The binder, an antibody Fv, covers a largely hydrophobic patch of strands and neighbouring loops on a PqqD family protein from Acidobacteriota. Every structure and binding outcome here comes from computation, and none is measured.

Target sequence: MNSFPDEAFLAVVPFQALSSEPGEDGTVVLIRPKILSKRWTWLLRMMKKPNYRVKLDARGTAVWQACDGVRTVAEVAQVVAEAFPGEPDAIHRTALFIRELARGQFINLFHRPDPLS

Starting design: VH: EVQLVESGGGVVQPGGSLRLSCAASGFTIGNNFMHWVRQAPGKGLEWVSVILPGTGNTYYADSVKGRFSISRDDSKNSLYLQMNSLRTEDTALYYCAKETIYPLDDDGFVEYFIDVWGQGTTVTVSS VL: QSVLTQPPSASGTPGQRVTISCSGSSSNIRGLYMNWYQQLPGTAPKLLIYSNNNRASGVPDRFSGSKSGTSASLAISGLQSEDEADYYCAARISPVEEVFGGGTKLTVL

Predicted complex (target, then binder):
């Protein structure tokens, strides 16, 4: 359940929090450590495969690359909509994807809306 | 221990160039927001530039945009500021600064603060 | 003029409580999270308070921060002579741009 109205979320500024590597055909693979807790990150050194690798498709890659710490969610959605025209609900779907990336700790969000405004 | 050591300051004429360096130890520079902040003699702190972790995107204060270029070398764990077309008003002590994030909630919202400052390197622009 | 406005000076005597304000326009400061930096004479700035009211590691509990509406405050209780310094409020106004207040010179009488 969203903590904020969709209008307020459009002004939020998303920002990449994790590394990525090139994937196939211009896409990216996100590299997420399996342990993000500062207390337990030392366990990563003991693991054979310490990271999840998350492959993004072309649209997901476009969203990720546009999350540059300068663009608002609205601006990211506009860039993606222009790159992939003809999608209904493109702005809403992009905003939902950004929320999921943030909850998964792939991106960070700036300008937390005041819950009373 | 986390340290930042600036170097490369000096005296230069208006229109000249200087390249500042900042050697980082105790953390990985490419995983952090890295800033230059300056302080003119007897004046307050002024933000100059930032380089972002990961992508390495760069941003500048309006007063230096087009003249200054921030960069980093991950293999040397070092931050740089190339300063061109220097003006007398660029005279200042230049600090290298590490910024870290503070999580606000479980939804991905964060805030930022500078947790480590270097001691600075002095740039004087005069005829 | 800075987006963040501080009084240029403040003073107190040892043991007194002193507050230093930081204000901006209502829309600018109401949504921002404030940091406070101490700069002792001849030294680099040092983080005191982050995210409105969290003390940085090693900062005595006589330093506190708060934010209400359009104003943020740094309070120093039990004022000591070594507290004589310049104090800056600061905030991110975007994910990439940091803004500092003009600074307040605290004199301990």
């Amino acid at each position: 359940m969203n903590s904020f109205p969709d209008e307020a979320f459009l002004a939020v500024v998303p920002f990449q929090a994790l590394s990525s590597e090139p994937g196939e055909d211009g896409t990216v693979v996100l590299i997420r450590p399996k342990i993000l807790s500062k207390r337990w990150t030392w366990l990563l050194r003991m693991m054979k495969k310490p990271n999840y690798r998350v492959k993004l498709d072309a649209r997901g890659t476009a969203v990720w690359q546009a999350c540059d710490g300068v663009r608002t969610v609205a601006e990211v959605a506009q860039v993606v909509a222009e790159a992939f025209p003809g999608e209904p609900d493109a702005i809403h779907r992009t905003a939902l994807f950004i929320r999921e990336l943030a909850r998964g700790q792939f991106i960070n969000l700036f300008h937390r809306p005041d819950p009373l405004s | 221990e986390v340290q930042l050591v600036e170097s490369g300051g000096g005296v230069v004429q208006p229109g000249g160039s200087l390249r500042l360096s900042c050697a980082a130890s105790g953390f990985t520079i490419g995983n952090n927001f890295m800033h230059w902040v300056r302080q003119a003699p007897g004046k307050g702190l002024e933000w100059v530039s930032v380089i972002l972790p990961g992508t390495g995107n760069t941003y500048y204060a309006d007063s230096v945009k087009g003249r200054f270029s921030i960069s980093r070398d991950d293999s040397k764990n070092s931050l740089y500021l190339q300063m061109n077309s220097l003006r007398t008003e660029d005279t200042a002590l230049y600090y290298c600064a590490k910024e870290t994030i503070y999580p606000l909630d479980d939804d991905g919202f964060v805030e930022y603060f500078i947790d480590v400052w270097g001691q600075g390197t002095t740039v004087t622009v005069s005829s | 003029q800075s987006v963040l406005t501080q009084p240029p000076s403040a003073s107190g005597t040892p043991g007194q409580r002193v507050t230093i304000s930081c204000s901006g326009s209502s829309s600018n400061i109401r949504g921002l999270y404030m940091n406070w930096y101490q700069q002792l004479p001849g030294t680099a700035p040092k983080l005191l308070i982050y995210s409105n009211n969290n003390r940085a590691s090693g900062v005595p509990d006589r330093f506190s921060g708060s934010k209400s509406g359009t104003s943020a405050s740094l309070a120093i209780s039990g004022l000591q002579s070594e507290d004589e310094a310049d104090y800056y409020c600061a905030a991110r106004i975007s994910p990439v741009e940091e803004v500092f207040g003009g600074g307040t010179k605290l004199t301990v009488l």

Numbering runs sequentially along each chain, with no antibody scheme. Binder residues carry HC or LC, for heavy or light chain, and the rest belong to the target. At the start, CDR-H3 pairs its backbone with strand residue L109 and forms salt bridges with R103 and R112, while CDR-L3 rests against V13, G69 and F110.

The first trial replaces G with F at HC position 54 in CDR-H2, where the glycine makes no lasting target contact. If tested, this replacement should come out ahead of the starting design. The new ring lies against loop residues A17, L18 and S19, probably burying surface that glycine leaves uncovered. This becomes the working design.

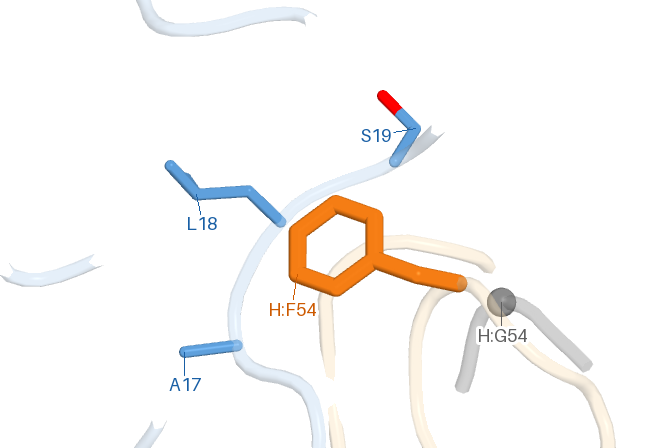
G to F at HC position 54 beside A17, L18 and S19, with the old side chain gray, the new one orange and target residues blue. These views use one predicted model apiece and draw its polar contacts as dashes; a bond that most other predictions lack is treated as absent in the text.

Trial 2 combines F to S at HC position 109 with L to F at LC position 32. HC F109, in CDR-H3, nestles among F4, V12, L109 and H111, while LC L32, in CDR-L1, grazes P113. The pair probably impairs binding severely and is dropped. The complex can no longer be modelled reliably. Losing a large ring from a hydrophobic site is a plausible cause, though the LC replacement may contribute.

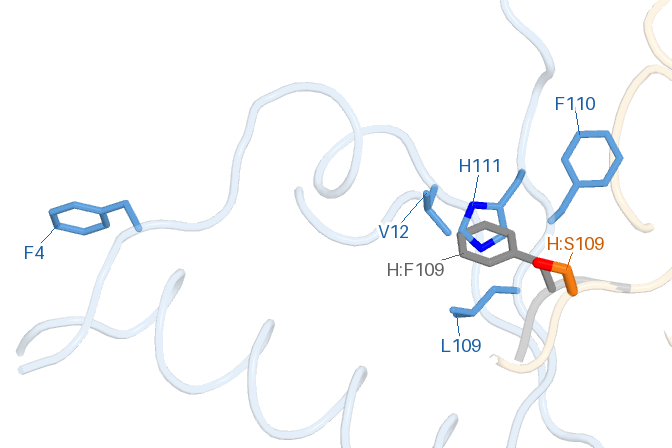
F to S at HC position 109, with F4, V12, L109, F110 and H111.

Trial 3 makes F to W at HC position 33 and G to A at HC position 108. HC F33, in CDR-H1, leans on F15, and HC G108 shares a backbone hydrogen bond with L109. The variant shows greatly reduced predicted binding and is set aside. Its placement on the target is uncertain. Tryptophan may be too bulky, or alanine may disfavor a backbone shape open to glycine, but the effects cannot be separated.

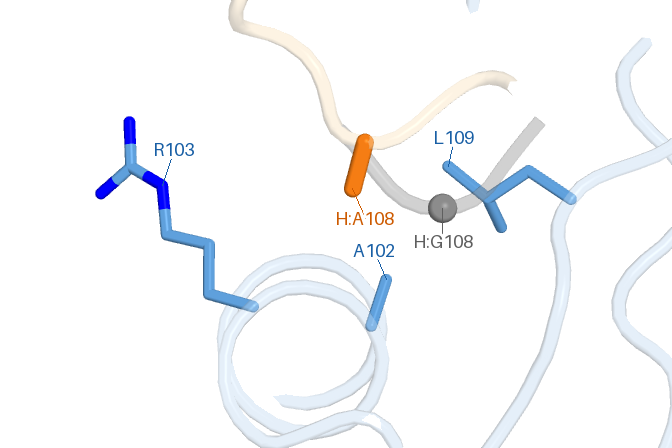
G to A at HC position 108, with A102, R103 and L109.

Trial 4 is Y to L at HC position 59. This CDR-H2 tyrosine hydrogen bonds to the D68 backbone and touches V70. The variant is predicted to keep about the same affinity. Leucine holds neither contact, which suggests they add little. The working design retains tyrosine.

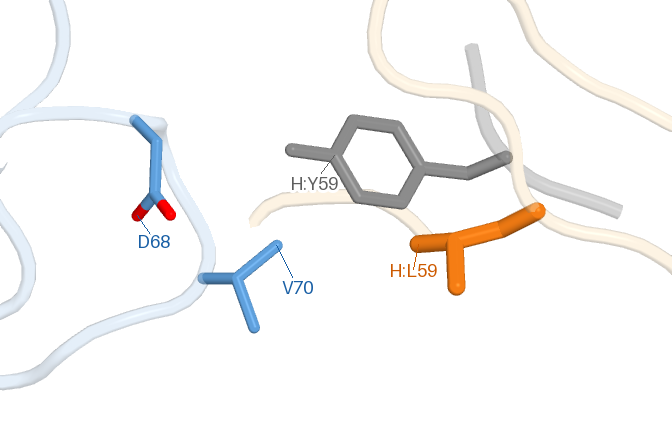
Y to L at HC position 59, near D68 and V70.

Trial 5 repeats Y to L at HC position 59 and adds V to W at LC position 96, where the CDR-L3 valine brushes G69. After both replacements, the binder likely binds as before. Leucine again makes no stable contact, and tryptophan only skims D68, G69 and V70, apparently finding nowhere to bury its ring. Neither is kept.

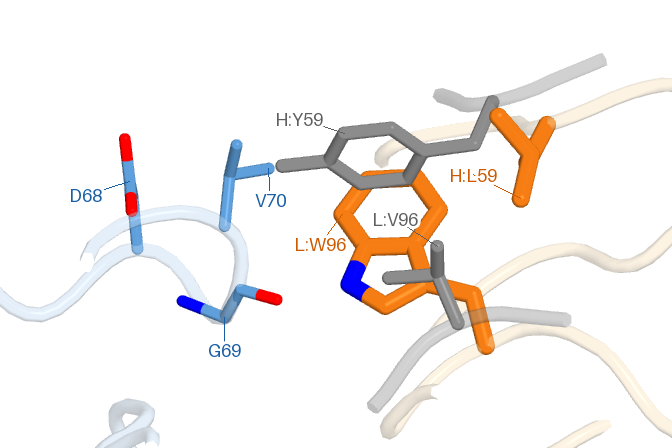
V to W at LC position 96 and Y to L at HC position 59, with D68, G69 and V70.

Trial 6 is I to V at HC position 101, a CDR-H3 residue in light contact with F15, K38 and N108. In a test, it would be expected to outperform the working design. Valine retains only a faint touch on N108, so the contacts do not explain the gain. A smaller side chain may let the loop settle more easily. The replacement is carried forward.

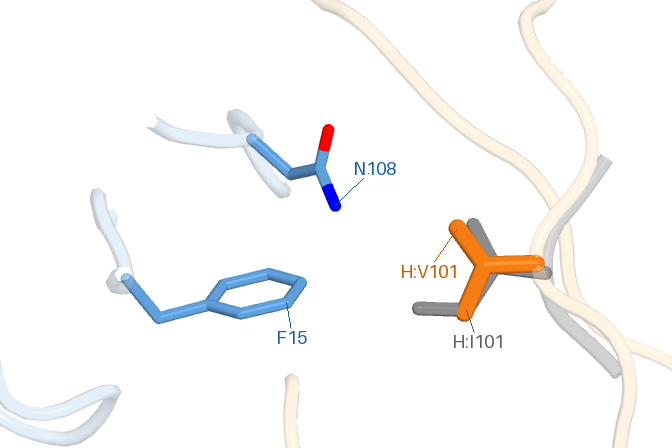
I to V at HC position 101, near F15 and N108.

Trial 7 pairs Y to F at HC position 112 with V to T at LC position 96. The CDR-H3 tyrosine rests on F15 and F110, and the valine grazes G69. Together they probably improve binding, and both join the working design. HC F112 keeps the same aromatic partners, LC T96 brushes G69 and V70, and HC D107 loses a hydrogen bond to S3. Shedding a hydroxyl may suit the nonpolar site, or threonine may suit the loop edge, but neither can be credited alone.

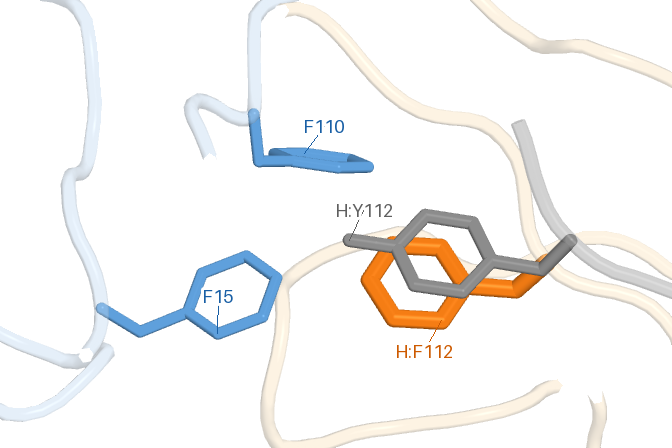
Y to F at HC position 112, against F15 and F110.

Trial 8 is F to Q at HC position 109, whose ring now sits among F4, F9, V12, L109 and H111. The variant shows reduced binding in the prediction and is not kept. The binder shifts, with glutamine lying against F110 and H111 and hydrogen bonding to the H111 backbone. HC G108 also bonds to H111, HC V110 meets F110, and the R103 salt bridge passes from HC D107 to HC D106. Both backbone bonds to L109 vanish, however. The ring therefore seems to anchor the strand pairing in a way the new polar contacts cannot replace.

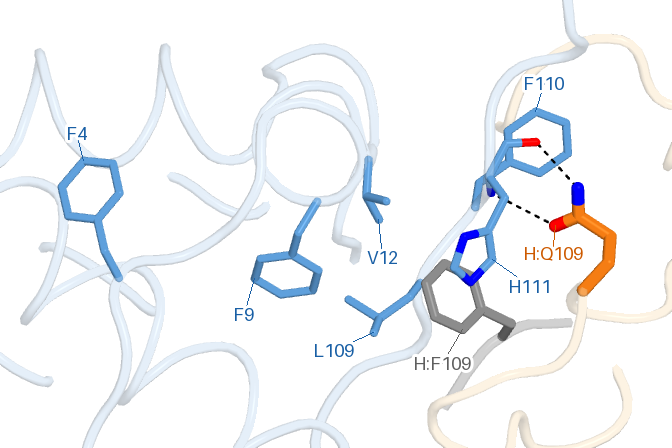
F to Q at HC position 109, with F4, F9, V12, L109, F110 and H111.

Trial 9 makes two reversions, F to G at HC position 54 and V to I at HC position 101. The ring covers A17, L18 and S19, and the valine just reaches N108. This variant is predicted to lose affinity. Glycine only skims L18 and S19, while isoleucine touches N108 as lightly as valine does. The loss agrees with trials 1 and 6, though each reversion's share is unknown. HC F54 and HC V101 stay.

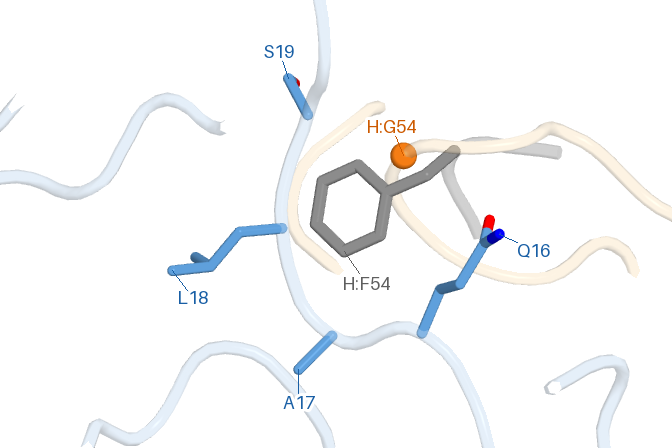
F to G at HC position 54, beside Q16, A17, L18 and S19.

Trial 10 makes R to K at LC position 30 and Y to F at LC position 33, both in CDR-L1. The arginine grazes L116, and the tyrosine has no persistent target contact. With these replacements, predicted binding stays much as it was. Neither new residue engages the target, so there is probably little to gain or lose. Both are left out.

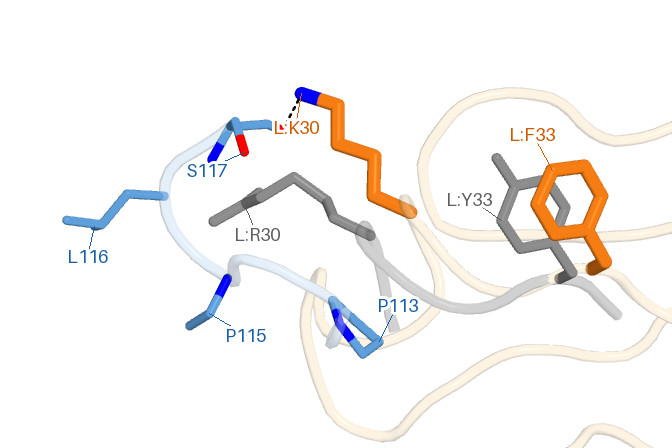
R to K at LC position 30 and Y to F at LC position 33, with P113, P115, L116 and S117.

Trial 11 is G to K at LC position 31, where glycine lightly touches R112 and P113. If tested, it should finish level with the working design. Lysine lies along P113 and forms a salt bridge with D114. On the target's tail, water exposure and flexibility may cancel the value of such a pair. Glycine stays.

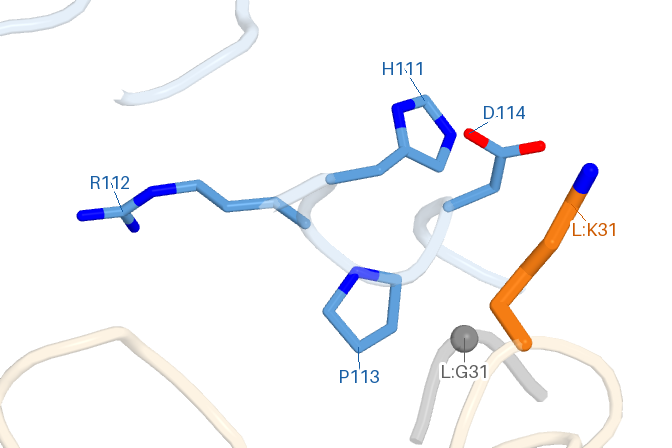
G to K at LC position 31, with H111, R112, P113 and D114.

Trial 12 combines R to K at LC position 30 with I to V at LC position 93. The arginine brushes L116, and the CDR-L3 isoleucine makes a backbone hydrogen bond to R112. The pair probably makes no difference to binding. Lysine grazes P115, valine loses the bond and skims F110, and HC T55 gains contact with Q16. These small changes may offset one another, and neither replacement is adopted.

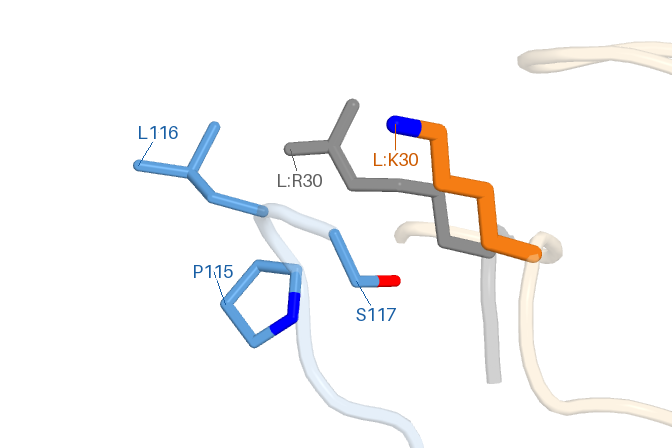
R to K at LC position 30, near P115, L116 and S117.

Trial 13 is G to A at LC position 31, the glycine bordering R112 and P113. The variant shows essentially unchanged computed binding. Alanine only brushes H111 and R112, likely burying too little to matter, and is not retained.

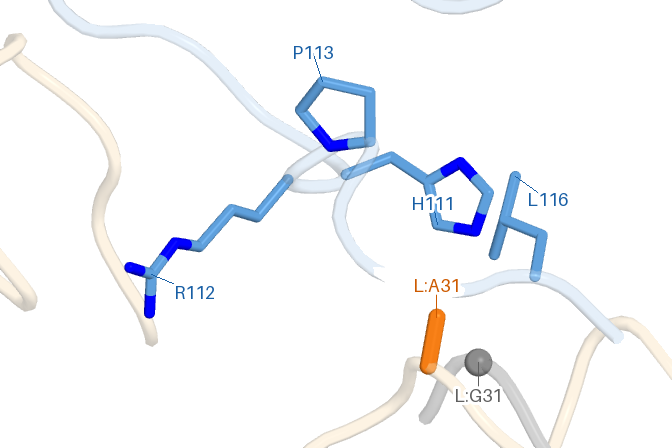
G to A at LC position 31, with H111, R112, P113 and L116.

Trial 14 is R to S at LC position 30, removing the long side chain that grazes L116. The binder is expected to keep its affinity. Serine lightly touches P115, and the result suggests that neither length nor charge is needed here. The working design is unchanged.

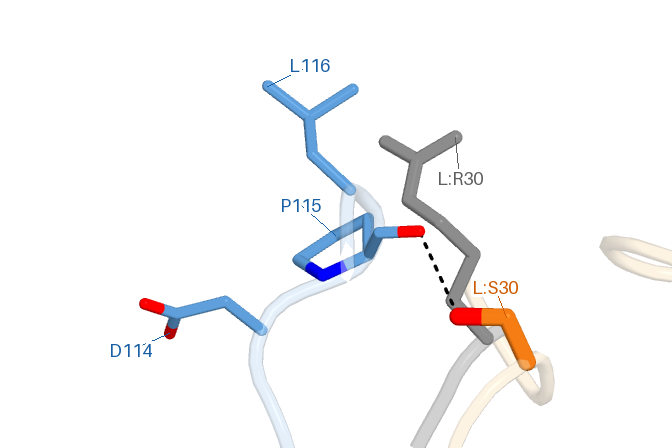
R to S at LC position 30, near D114, P115 and L116.

Trial 15 makes F to D at HC position 33 and V to K at HC position 110. Both old side chains rest on F15, and the CDR-H3 valine also contacts N108 and pairs its backbone with L109. After these replacements, the binder likely binds far more loosely, so both are dropped. Aspartate finds no steady partner, and lysine hydrogen bonds to N108 without the L109 pairing. The binder shifts, bringing HC F112 onto N108 while HC F54 leaves A17 and S19 and HC Y59 leaves V70. Charges probably suit the nonpolar surroundings of F15 poorly, though either replacement could dominate.

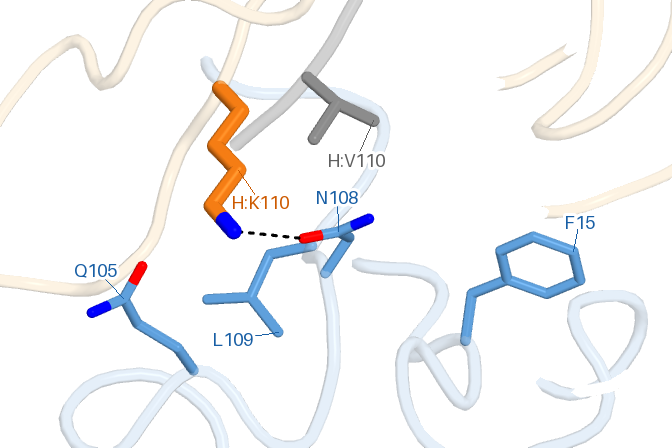
V to K at HC position 110, with F15, Q105, N108 and L109.

The best design overall comes from trial 7 and carries HC F54, HC V101, HC F112 and LC T96. Its interface is modelled with confidence, and it is predicted to bind far better than the start.

Final design: VH: EVQLVESGGGVVQPGGSLRLSCAASGFTIGNNFMHWVRQAPGKGLEWVSVILPFTGNTYYADSVKGRFSISRDDSKNSLYLQMNSLRTEDTALYYCAKETVYPLDDDGFVEFFIDVWGQGTTVTVSS VL: QSVLTQPPSASGTPGQRVTISCSGSSSNIRGLYMNWYQQLPGTAPKLLIYSNNNRASGVPDRFSGSKSGTSASLAISGLQSEDEADYYCAARISPTEEVFGGGTKLTVL

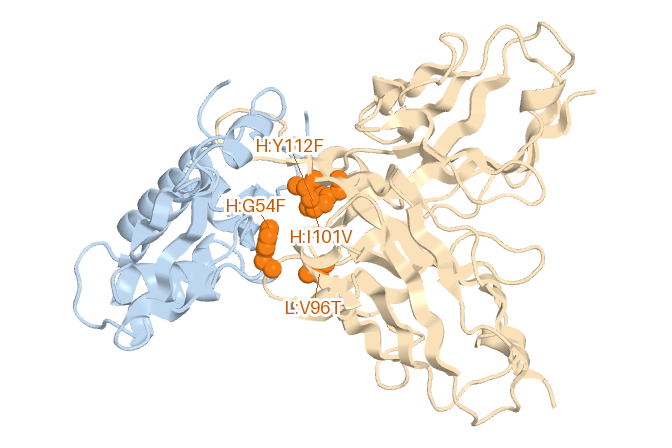
The whole final complex, with the target pale blue, the binder pale orange and side chains that differ from the start as orange spheres.

Against this target, the predictions favor hydrophobic packing around a short backbone pairing. HC G108 and HC V110 bond to L109, and HC F109 fills the site lined by F4, F9, V12, L109 and H111. HC F33, HC V110, HC F112 and LC P95 surround F15, with the last two also covering F110, while HC D107 pairs with R103 at the edge. A ring at HC position 54 and the smaller valine at HC position 101 each improve predicted binding, as do HC F112 and LC T96 together. The replacements tried at HC position 59 and LC positions 30, 31, 33 and 93 matter little. The predictions argue against a polar side chain at HC position 109 and, from paired replacements only, against charges beside F15 or added bulk at HC positions 33 and 108.